# Side-chain changes in a minibinder against bacteriohemerythrin

An isoleucine set among leucines on a target helix marked the middle of the site examined here on bacteriohemerythrin, a bacterial non-heme iron protein. Charged residues and a glycine-rich loop bordered this nonpolar strip. Every structure and every effect on binding described below came from computation, and none was measured.

Target sequence: MYPGVCHSIFDKVVLMAFLEWDEKYSVGIEEIDQQHKRLFDLINKLYGTVQKVNGANDLQSSIIELSAILAAVDKMEDYASYHFSTEENYMLEYSYPDYKAHKKAHDLFFESVRKFKREIDEGKGFKLTDILEYLKKWLTGHVLTTDQKYRKFFKKKGLS

Starting binder, 90 residues: QKFARFLRILIYILNLIAKNGNYSKELIEAAKNAFKDEVFPLDDDDEDEEEILRLFDRLANADDPEEMERLFARILERLRRMLRRRAAAQ

The two are predicted to dock like this:
């Protein structure tokens, strides 16, 4: 009888459902909702890229697939910058009272991504593939909480 | 941006190798060749590129674990320096 092996190597990747748009994510502004949908698409593409890394089996393949993860993160950062500017411009145009707090959340997103990259560069002990869980959690949390705070304000101003 | 992403990934992989303690000559040569292939198209005269390639060769031929650790640290230091320059330029 073979004694039980006390551990198996688990990929910590939790069951990864693609982000599906739902009306709960809407902020009542068509332009912003479309940009949020685009961010969901970029997260879903990053999920696909992470799955390819699980198949890599030599150094060259690992470099290619891990580089593709960072390329996808850079693409998401670029679009997030554009999207945040759209929101911030509306907030300034209509004098949104919580503009400073909202912009701070946007700035912290980029600081967090820079921190992730710095920790990777320094050899800290988390996996590059963990970036997907972070970005997904941040985006959905931000849209469902922080962005919802401006929904009533902009509706009163007539923005849709 | 492509070269900065490559540098970041090479640093990441080298740190994983160091954590495992597996300095096989084959793995060191693969890392060198990946770096060499990526810098060749740049066609620049970068002092760090030439030194990194020399350090990889010394690492591949080293027998003393303490020397290997020092060489590895020097390679990482130069790669990080290159990455900082590329990050500052964007």
């Amino acid at each position: 009888m073979y004694p039980g092996v006390c551990h198996s190597i688990f990929d910590k990747v939790v069951l990864m459902a693609f982000l599906e748009w739902d009306e709960k994510y809407s902020v009542g502004i068509e332009e912003i909702d479309q940009q949020h949908k685009r961010l969901f698409d970029l997260i879903n593409k990053l999920y696909g890229t992470v799955q390819k890394v699980n198949g890599a089996n030599d150094l060259q393949s690992s470099i290619i697939e891990l580089s593709a993860i960072l390329a996808a993160v850079d693409k998401m950062e670029d679009y997030a910058s554009y999207h945040f500017s759209t929101e911030e411009n509306y907030m300034l145009e209509y004098s949104y009272p919580d503009y400073k707090a909202h912009k701070k959340a946007h700035d912290l997103f980029f600081e967090s991504v820079r921190k992730f990259k710095r920790e990777i560069d320094e050899g800290k002990g988390f996996k590059l593939t963990d970036i997907l869980e972070y970005l997904k959690k941040w985006l959905t949390g931000h849209v469902l909480t922080t962005d919802q705070k401006y929904r009533k304000f902009f509706k009163k101003k007539g923005l849709s | 941006q492509k070269f900065a992403r490559f540098l970041r990934i090479l640093i990441y992989i080298l740190n994983l190798i160091a954590k495992n303690g597996n300095y096989s000559k084959e793995l060191i040569e693969a890392a060198k060749n990946a770096f060499k292939d990526e810098v060749f198209p740049l066609d620049d005269d970068d002092e760090d590129e030439e030194e990194i390639l020399r350090l990889f060769d010394r690492l591949a031929n080293a027998d003393d674990p303490e020397e290997m650790e020092r060489l590895f640290a020097r390679i990482l230091e130069r790669l990080r320096r290159m990455l900082r320059r590329r990050a500052a330029a964007q």

In the starting model, binder helix 1 lay along target Leu59, Ile63, Leu66, Ser67 and Leu70. Binder Arg5 and Arg8 formed salt bridges with target Asp74 and Asp121, respectively, and binder Arg80 reached the Asp121 backbone from helix 4. Each mutant was built on the best design available at the time, called the template, and compared with it. All changes were made in the binder.

## The N-terminus and the face of helix 1

The change p.Gln1Ser was predicted to be beneficial. Gln1, in the binder's terminal loop, had grazed target Asp74, whereas serine made no lasting contact. Farther along, binder Ile13 gained a contact with target Ser62. These small differences did not clearly explain the gain. The mutant became the template.

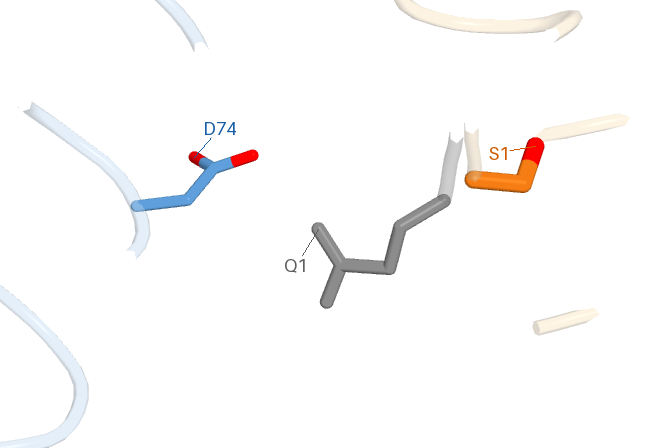
The p.Gln1Ser change near target Asp74, with the old side chain in gray, the new one in orange and target residues in blue. Only one of the repeated predictions is pictured each time, with dashes for its possible hydrogen bonds; the text goes by what most predictions agree on, which may be fewer bonds.

With p.Arg5Ala/p.Ile9Ala/p.Arg81Glu, the modelled interaction got stronger. Binder Ala5 gave up the salt bridge to target Asp74 but still met Leu70 and Ala71. Binder Ala9 kept target Leu66 and Ser67 while releasing Ile63 and Leu70, and position 81 stayed off the interface. The backbone of binder Phe6 now hydrogen-bonded to target Ser67, and binder Leu10 reached target Ile63, although binder Tyr12 lost its hydrogen bond to the target Leu128 backbone. Smaller side chains may have let helix 1 settle closer, but no single change could be credited. All three were carried forward.

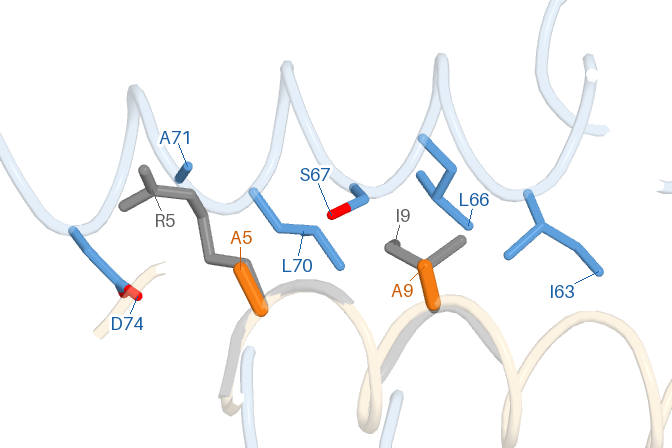
The p.Ile9Ala and p.Arg5Ala changes beside target Ile63, Leu66, Ser67, Leu70, Ala71 and Asp74, with the old binder laid onto the new pose.

The mutant p.Ala5Lys/p.Phe6Met/p.Asn20Glu scored far below the template. Binder Lys5 restored a salt bridge to target Asp74. Binder Met6 touched target Ile64 and Ser67 but lacked the Ile63 contact and backbone hydrogen bond of Phe6, and Glu20 did not engage the target. An exposed ion pair, which competes with water, may have been poor compensation for the ring's fit against the nonpolar strip. The template was kept.

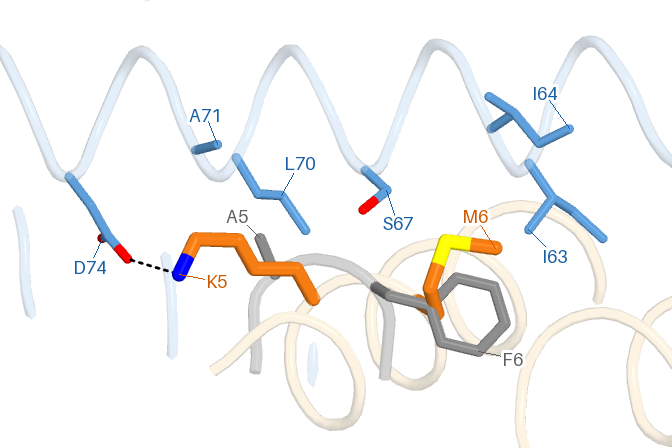
The p.Ala5Lys and p.Phe6Met changes with target Ile63, Ile64, Ser67, Leu70, Ala71 and Asp74.

## Helix 2 and the margins of helix 1

For p.Glu38Phe, the predicted effect was neutral. Neither side chain at this helix 2 position held a contact with the target, so the added ring apparently found no surface to cover. The change was not adopted.

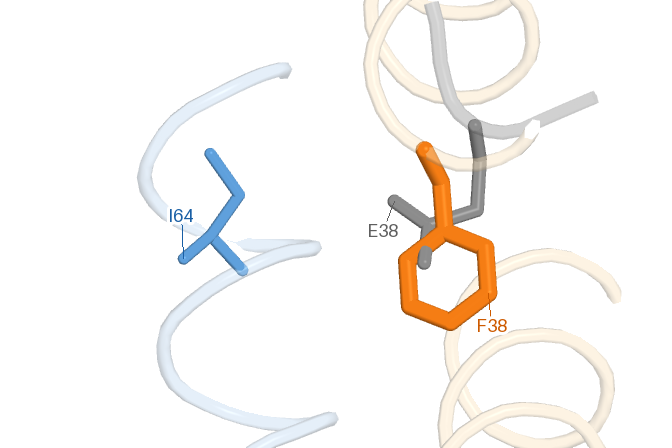
The p.Glu38Phe change near target Ile64.

The combination p.Lys2Leu/p.Asn20Glu/p.Ala34Thr ranked higher than the template. Binder Leu2 brushed target Ala71 as well as Ser67, which the lysine had also skimmed. Binder Glu20, at the far end of helix 1, reached target Met1, where asparagine had touched nothing. On helix 2, Thr34 rested against target Gln60 and Ile63 as alanine had. Its hydroxyl and methyl groups plausibly suited that mixed polar and nonpolar surface, though the three contributions were not separated. This mutant became the template.

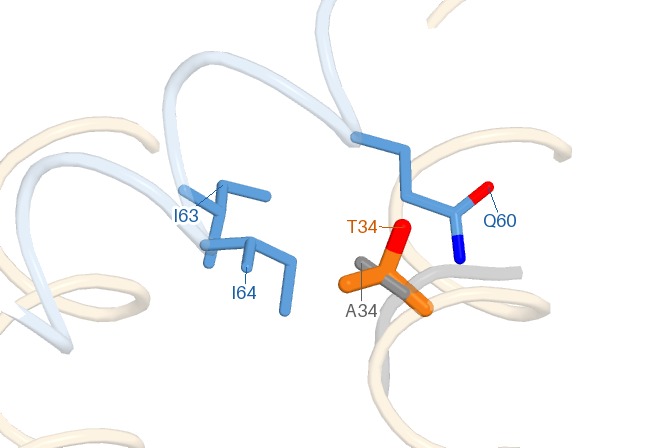
The p.Ala34Thr change beside target Gln60, Ile63 and Ile64.

Introducing p.Ala4Ile left the ranking essentially unchanged. Binder position 4 lay on helix 1 but was out of contact with the target before and after, so the extra nonpolar bulk had no partner. Alanine was retained.

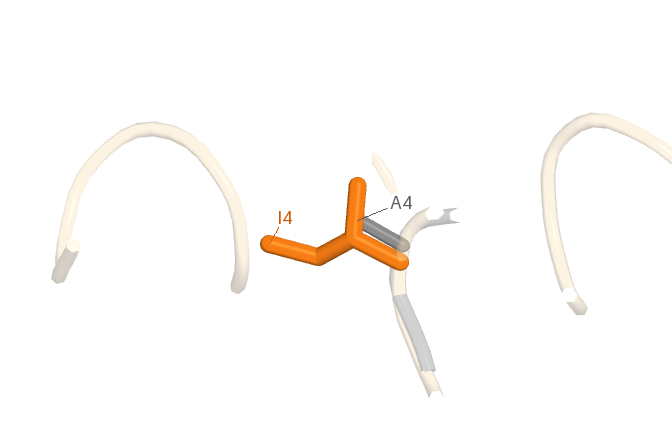
The p.Ala4Ile change, with no target residue close enough to be drawn.

## The middle of helix 1

The predicted effect of p.Tyr12Ala/p.Glu38Gln was positive. Binder Tyr12 had lain against target Ile9, Leu66, Ile120 and Phe126, and alanine kept only Phe126. Binder position 38 marginally contacted target Ile64 as either glutamate or glutamine, and binder Phe6 lost its own contact with that residue. A gain with less contact was not readily explained. The tyrosine may have been crowded, or removing the charge at position 38 may have helped. Both changes entered the template.

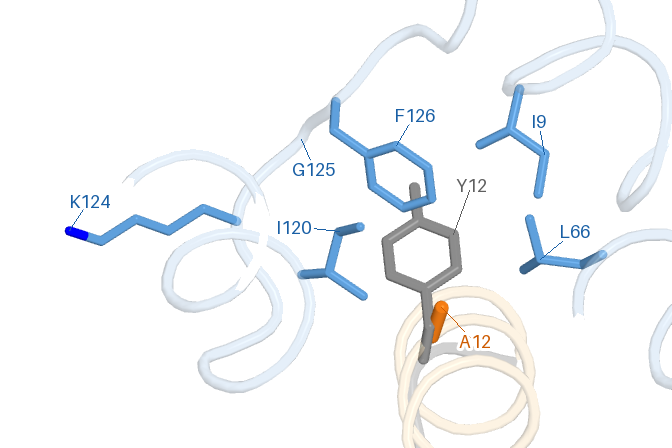
The p.Tyr12Ala change with target Ile9, Leu66, Ile120, Lys124, Gly125 and Phe126.

The mutant p.Ala9Val/p.Glu20Asn/p.Asp37Lys was predicted to be strongly deleterious. Binder Val9 reached target Ile63 and kept Leu66 but lost Ser67. Binder Asn20 dropped the faint contact that glutamate had made with target Gly4, and position 37 remained at the fringe of target Gln60. The hydrogen bond from the binder Phe6 backbone to target Ser67 disappeared, and binder Arg8 left target Lys117 and Ile120. Branching at position 9 may have wedged the helices apart, although the other changes could have contributed. None was kept.

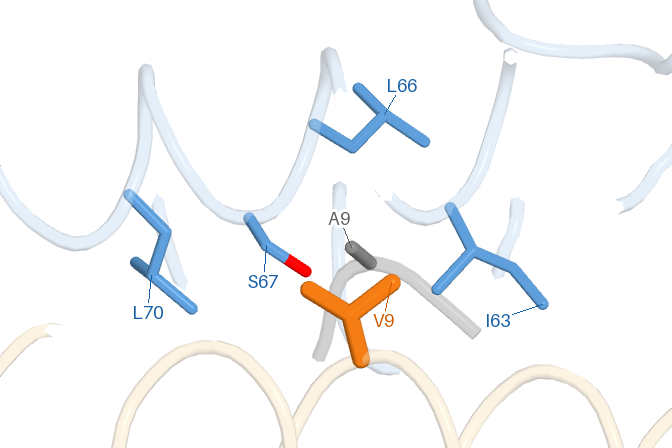
The p.Ala9Val change facing target Ile63, Leu66, Ser67 and Leu70.

## The rims of the site

The pair p.Asn15His/p.Leu83Ile ranked about level with the template. Binder Asn15 had touched target Gly123. Histidine kept that contact, added Glu122 and hydrogen-bonded to the backbones of target Asp121 and Gly123. Binder position 83, on helix 4, stayed marginal to target Asp121, while binder Arg8 lost its close packing against that residue. The new hydrogen bonds may simply have replaced bonds to water. The template stood.

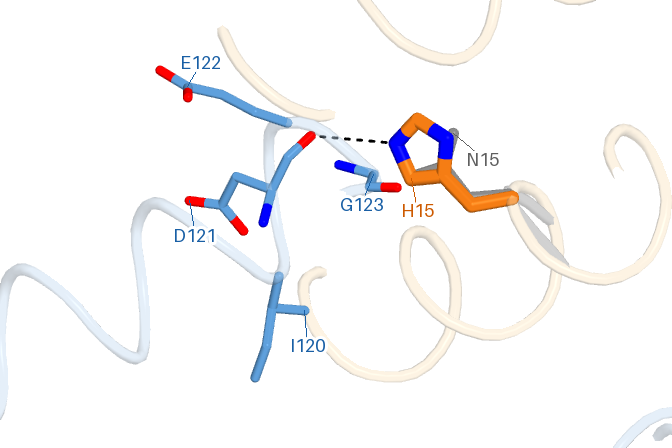
The p.Asn15His change beside target Ile120, Asp121, Glu122 and Gly123.

The modelled interaction got weaker with p.Leu2Arg. Binder Arg2 still skimmed target Ser67 but no longer Ala71, and binder Arg8 lost target Leu70. A positive charge near target Lys75 may have been unfavorable, which would also fit the earlier gain in the mutant that replaced binder Lys2. Leucine was retained.

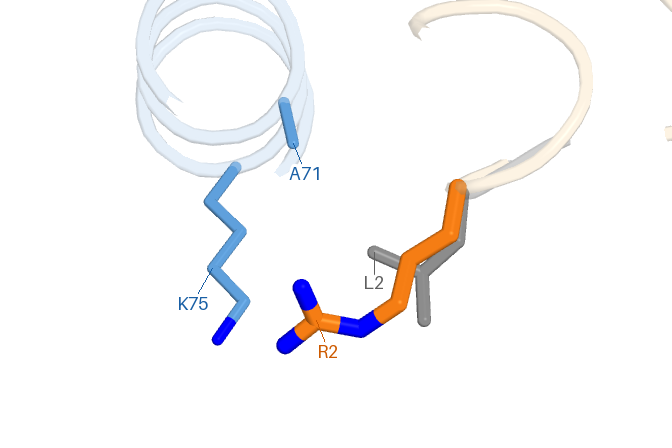
The p.Leu2Arg change near target Ala71 and Lys75.

The mutant p.Asn15Phe/p.Lys36Arg was predicted to be neutral. Binder Phe15 extended the contact with target Gly123 to Glu122, and position 36 on helix 2 remained clear of the target. As with histidine, a larger residue at position 15 brought no net gain, suggesting that this polar edge offered little for a ring to bury. Neither change was adopted.

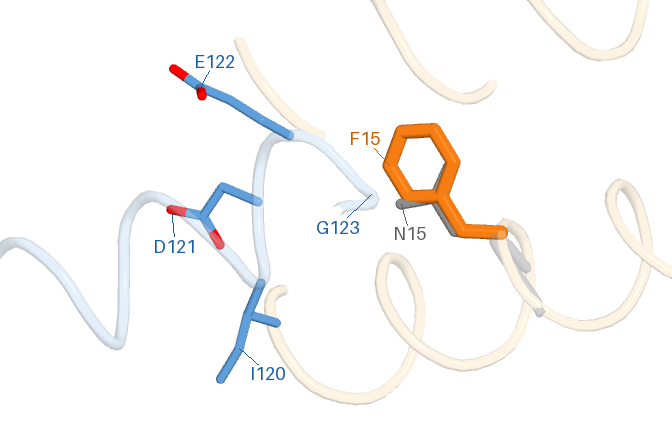
The p.Asn15Phe change beside target Ile120, Asp121, Glu122 and Gly123.

The single change p.Arg80Glu ranked far lower. Binder Arg80 had hydrogen-bonded to the backbone of target Asp121, and glutamate made no persistent contact. On helix 1, Asn15 took up a hydrogen bond to that backbone but left target Gly123. Binder Arg8 and Ile11 lost target Ile120 and Asp121, respectively. Glutamate could not donate a hydrogen bond to a backbone carbonyl and was probably repelled by target Asp121 and Glu122. Arginine stayed in the template.

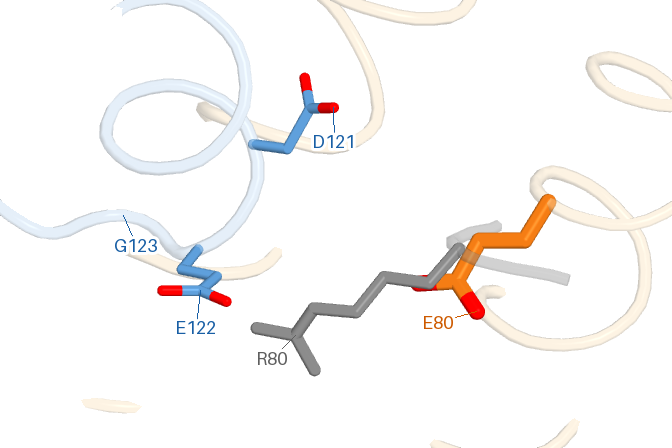
The p.Arg80Glu change opposite target Asp121, Glu122 and Gly123.

## The patch around target Leu59 and Ile63

The predicted effect of p.Phe6Asn/p.Leu27Ile/p.Thr34Ser was negative. Binder Asn6 kept the backbone hydrogen bond to target Ser67 and added another, but lost Ile63. On helix 2, Ile27 held target Tyr2 and released Leu59, while Ser34 only grazed target Gln60 and Ile63. Binder Leu10 also left target Ile63. All three changes thinned the cover over the nonpolar strip, which the added polar bond apparently did not offset. The mutant was set aside.

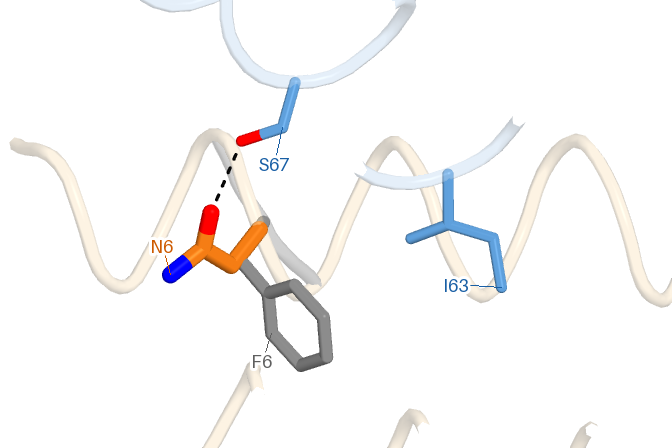
The p.Phe6Asn change with target Ile63 and Ser67.

With p.Ala9Ile/p.Leu27Ala, the modelled interaction became much weaker. Binder Ile9 regained target Ile63 and Leu70, but the hydrogen bond between the binder Phe6 backbone and target Ser67 was lost, as it had been with valine. Binder Arg8 no longer lay against target Ile120 and Asp121. Binder Ala27 lost target Tyr2 and scarcely reached Leu59. Crowding at position 9, a gap at position 27 or both could have been responsible, and the template was kept.

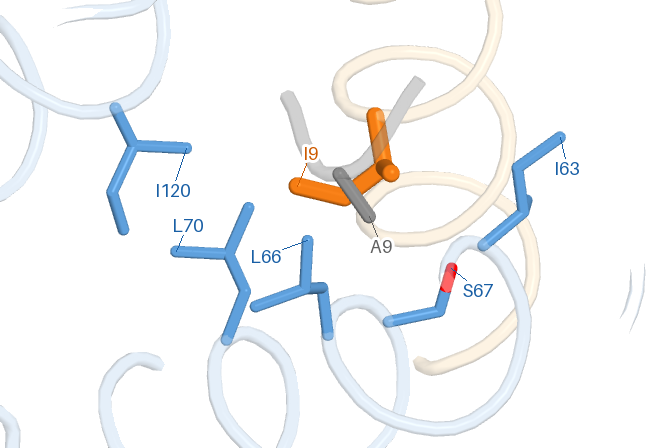
The p.Ala9Ile change with target Ile63, Leu66, Ser67, Leu70 and Ile120.

The mutant p.Leu27Thr/p.Ala31Val scored below the template. Binder Thr27 lost target Tyr2 and made only slight contact with Met1 and Leu59. One turn along helix 2, Val31 met target Leu59 more fully than alanine had. That seemingly did not replace the reach of leucine across both target Tyr2 and Leu59, and the changes were dropped.

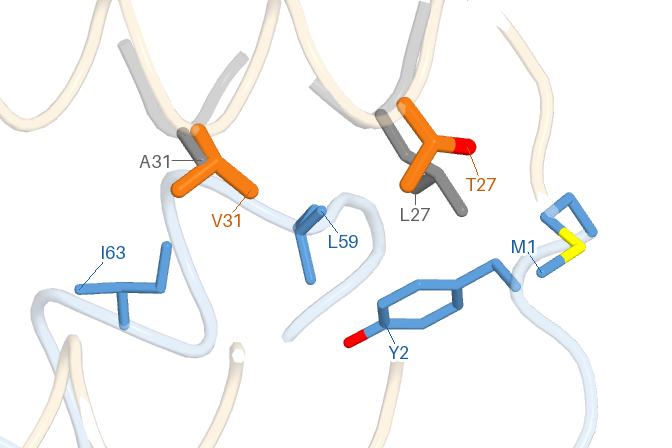
The p.Leu27Thr and p.Ala31Val changes with target Met1, Tyr2, Leu59 and Ile63.

## The resulting interface

The best design overall was the template established by p.Tyr12Ala/p.Glu38Gln. It also carried p.Gln1Ser/p.Lys2Leu/p.Arg5Ala/p.Ile9Ala/p.Asn20Glu/p.Ala34Thr/p.Arg81Glu. It ranked far higher than the starting binder, and its interface was predicted with confidence.

Final binder sequence: SLFAAFLRALIAILNLIAKEGNYSKELIEAAKNTFKDQVFPLDDDDEDEEEILRLFDRLANADDPEEMERLFARILERLREMLRRRAAAQ

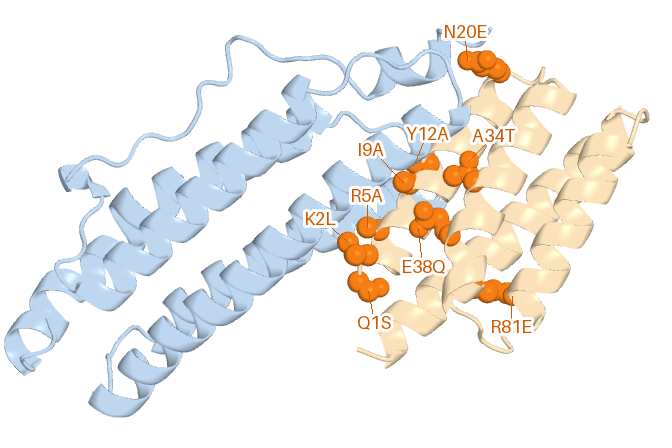
The whole final complex, with the target in pale blue, the binder in pale orange and side chains that differ from the start as orange spheres.

The predictions favored nonpolar cover over target Leu59, Ile63 and Leu66, supplied by binder Phe6, Leu10, Ile13, Ile17 and Leu27, with Ala30 and Thr34 alongside. They also favored alanine at binder positions 5, 9 and 12, and a helix 1 placement that let the Phe6 backbone hydrogen-bond to target Ser67. The preferences at positions 5, 6, 9, 12, 27 and 34 were inferred from combined changes.

At the acidic rim, the favored arrangement had binder Arg8 in a salt bridge with target Asp121 and binder Arg80 bonded to that residue's backbone. A salt bridge to target Asp74 appeared dispensable, and added bulk at binder positions 4, 15 and 38 brought no predicted benefit. The predictions argued most directly against glutamate at binder position 80 and arginine at position 2, and more tentatively against branched side chains at position 9 and against replacing Phe6 or Leu27.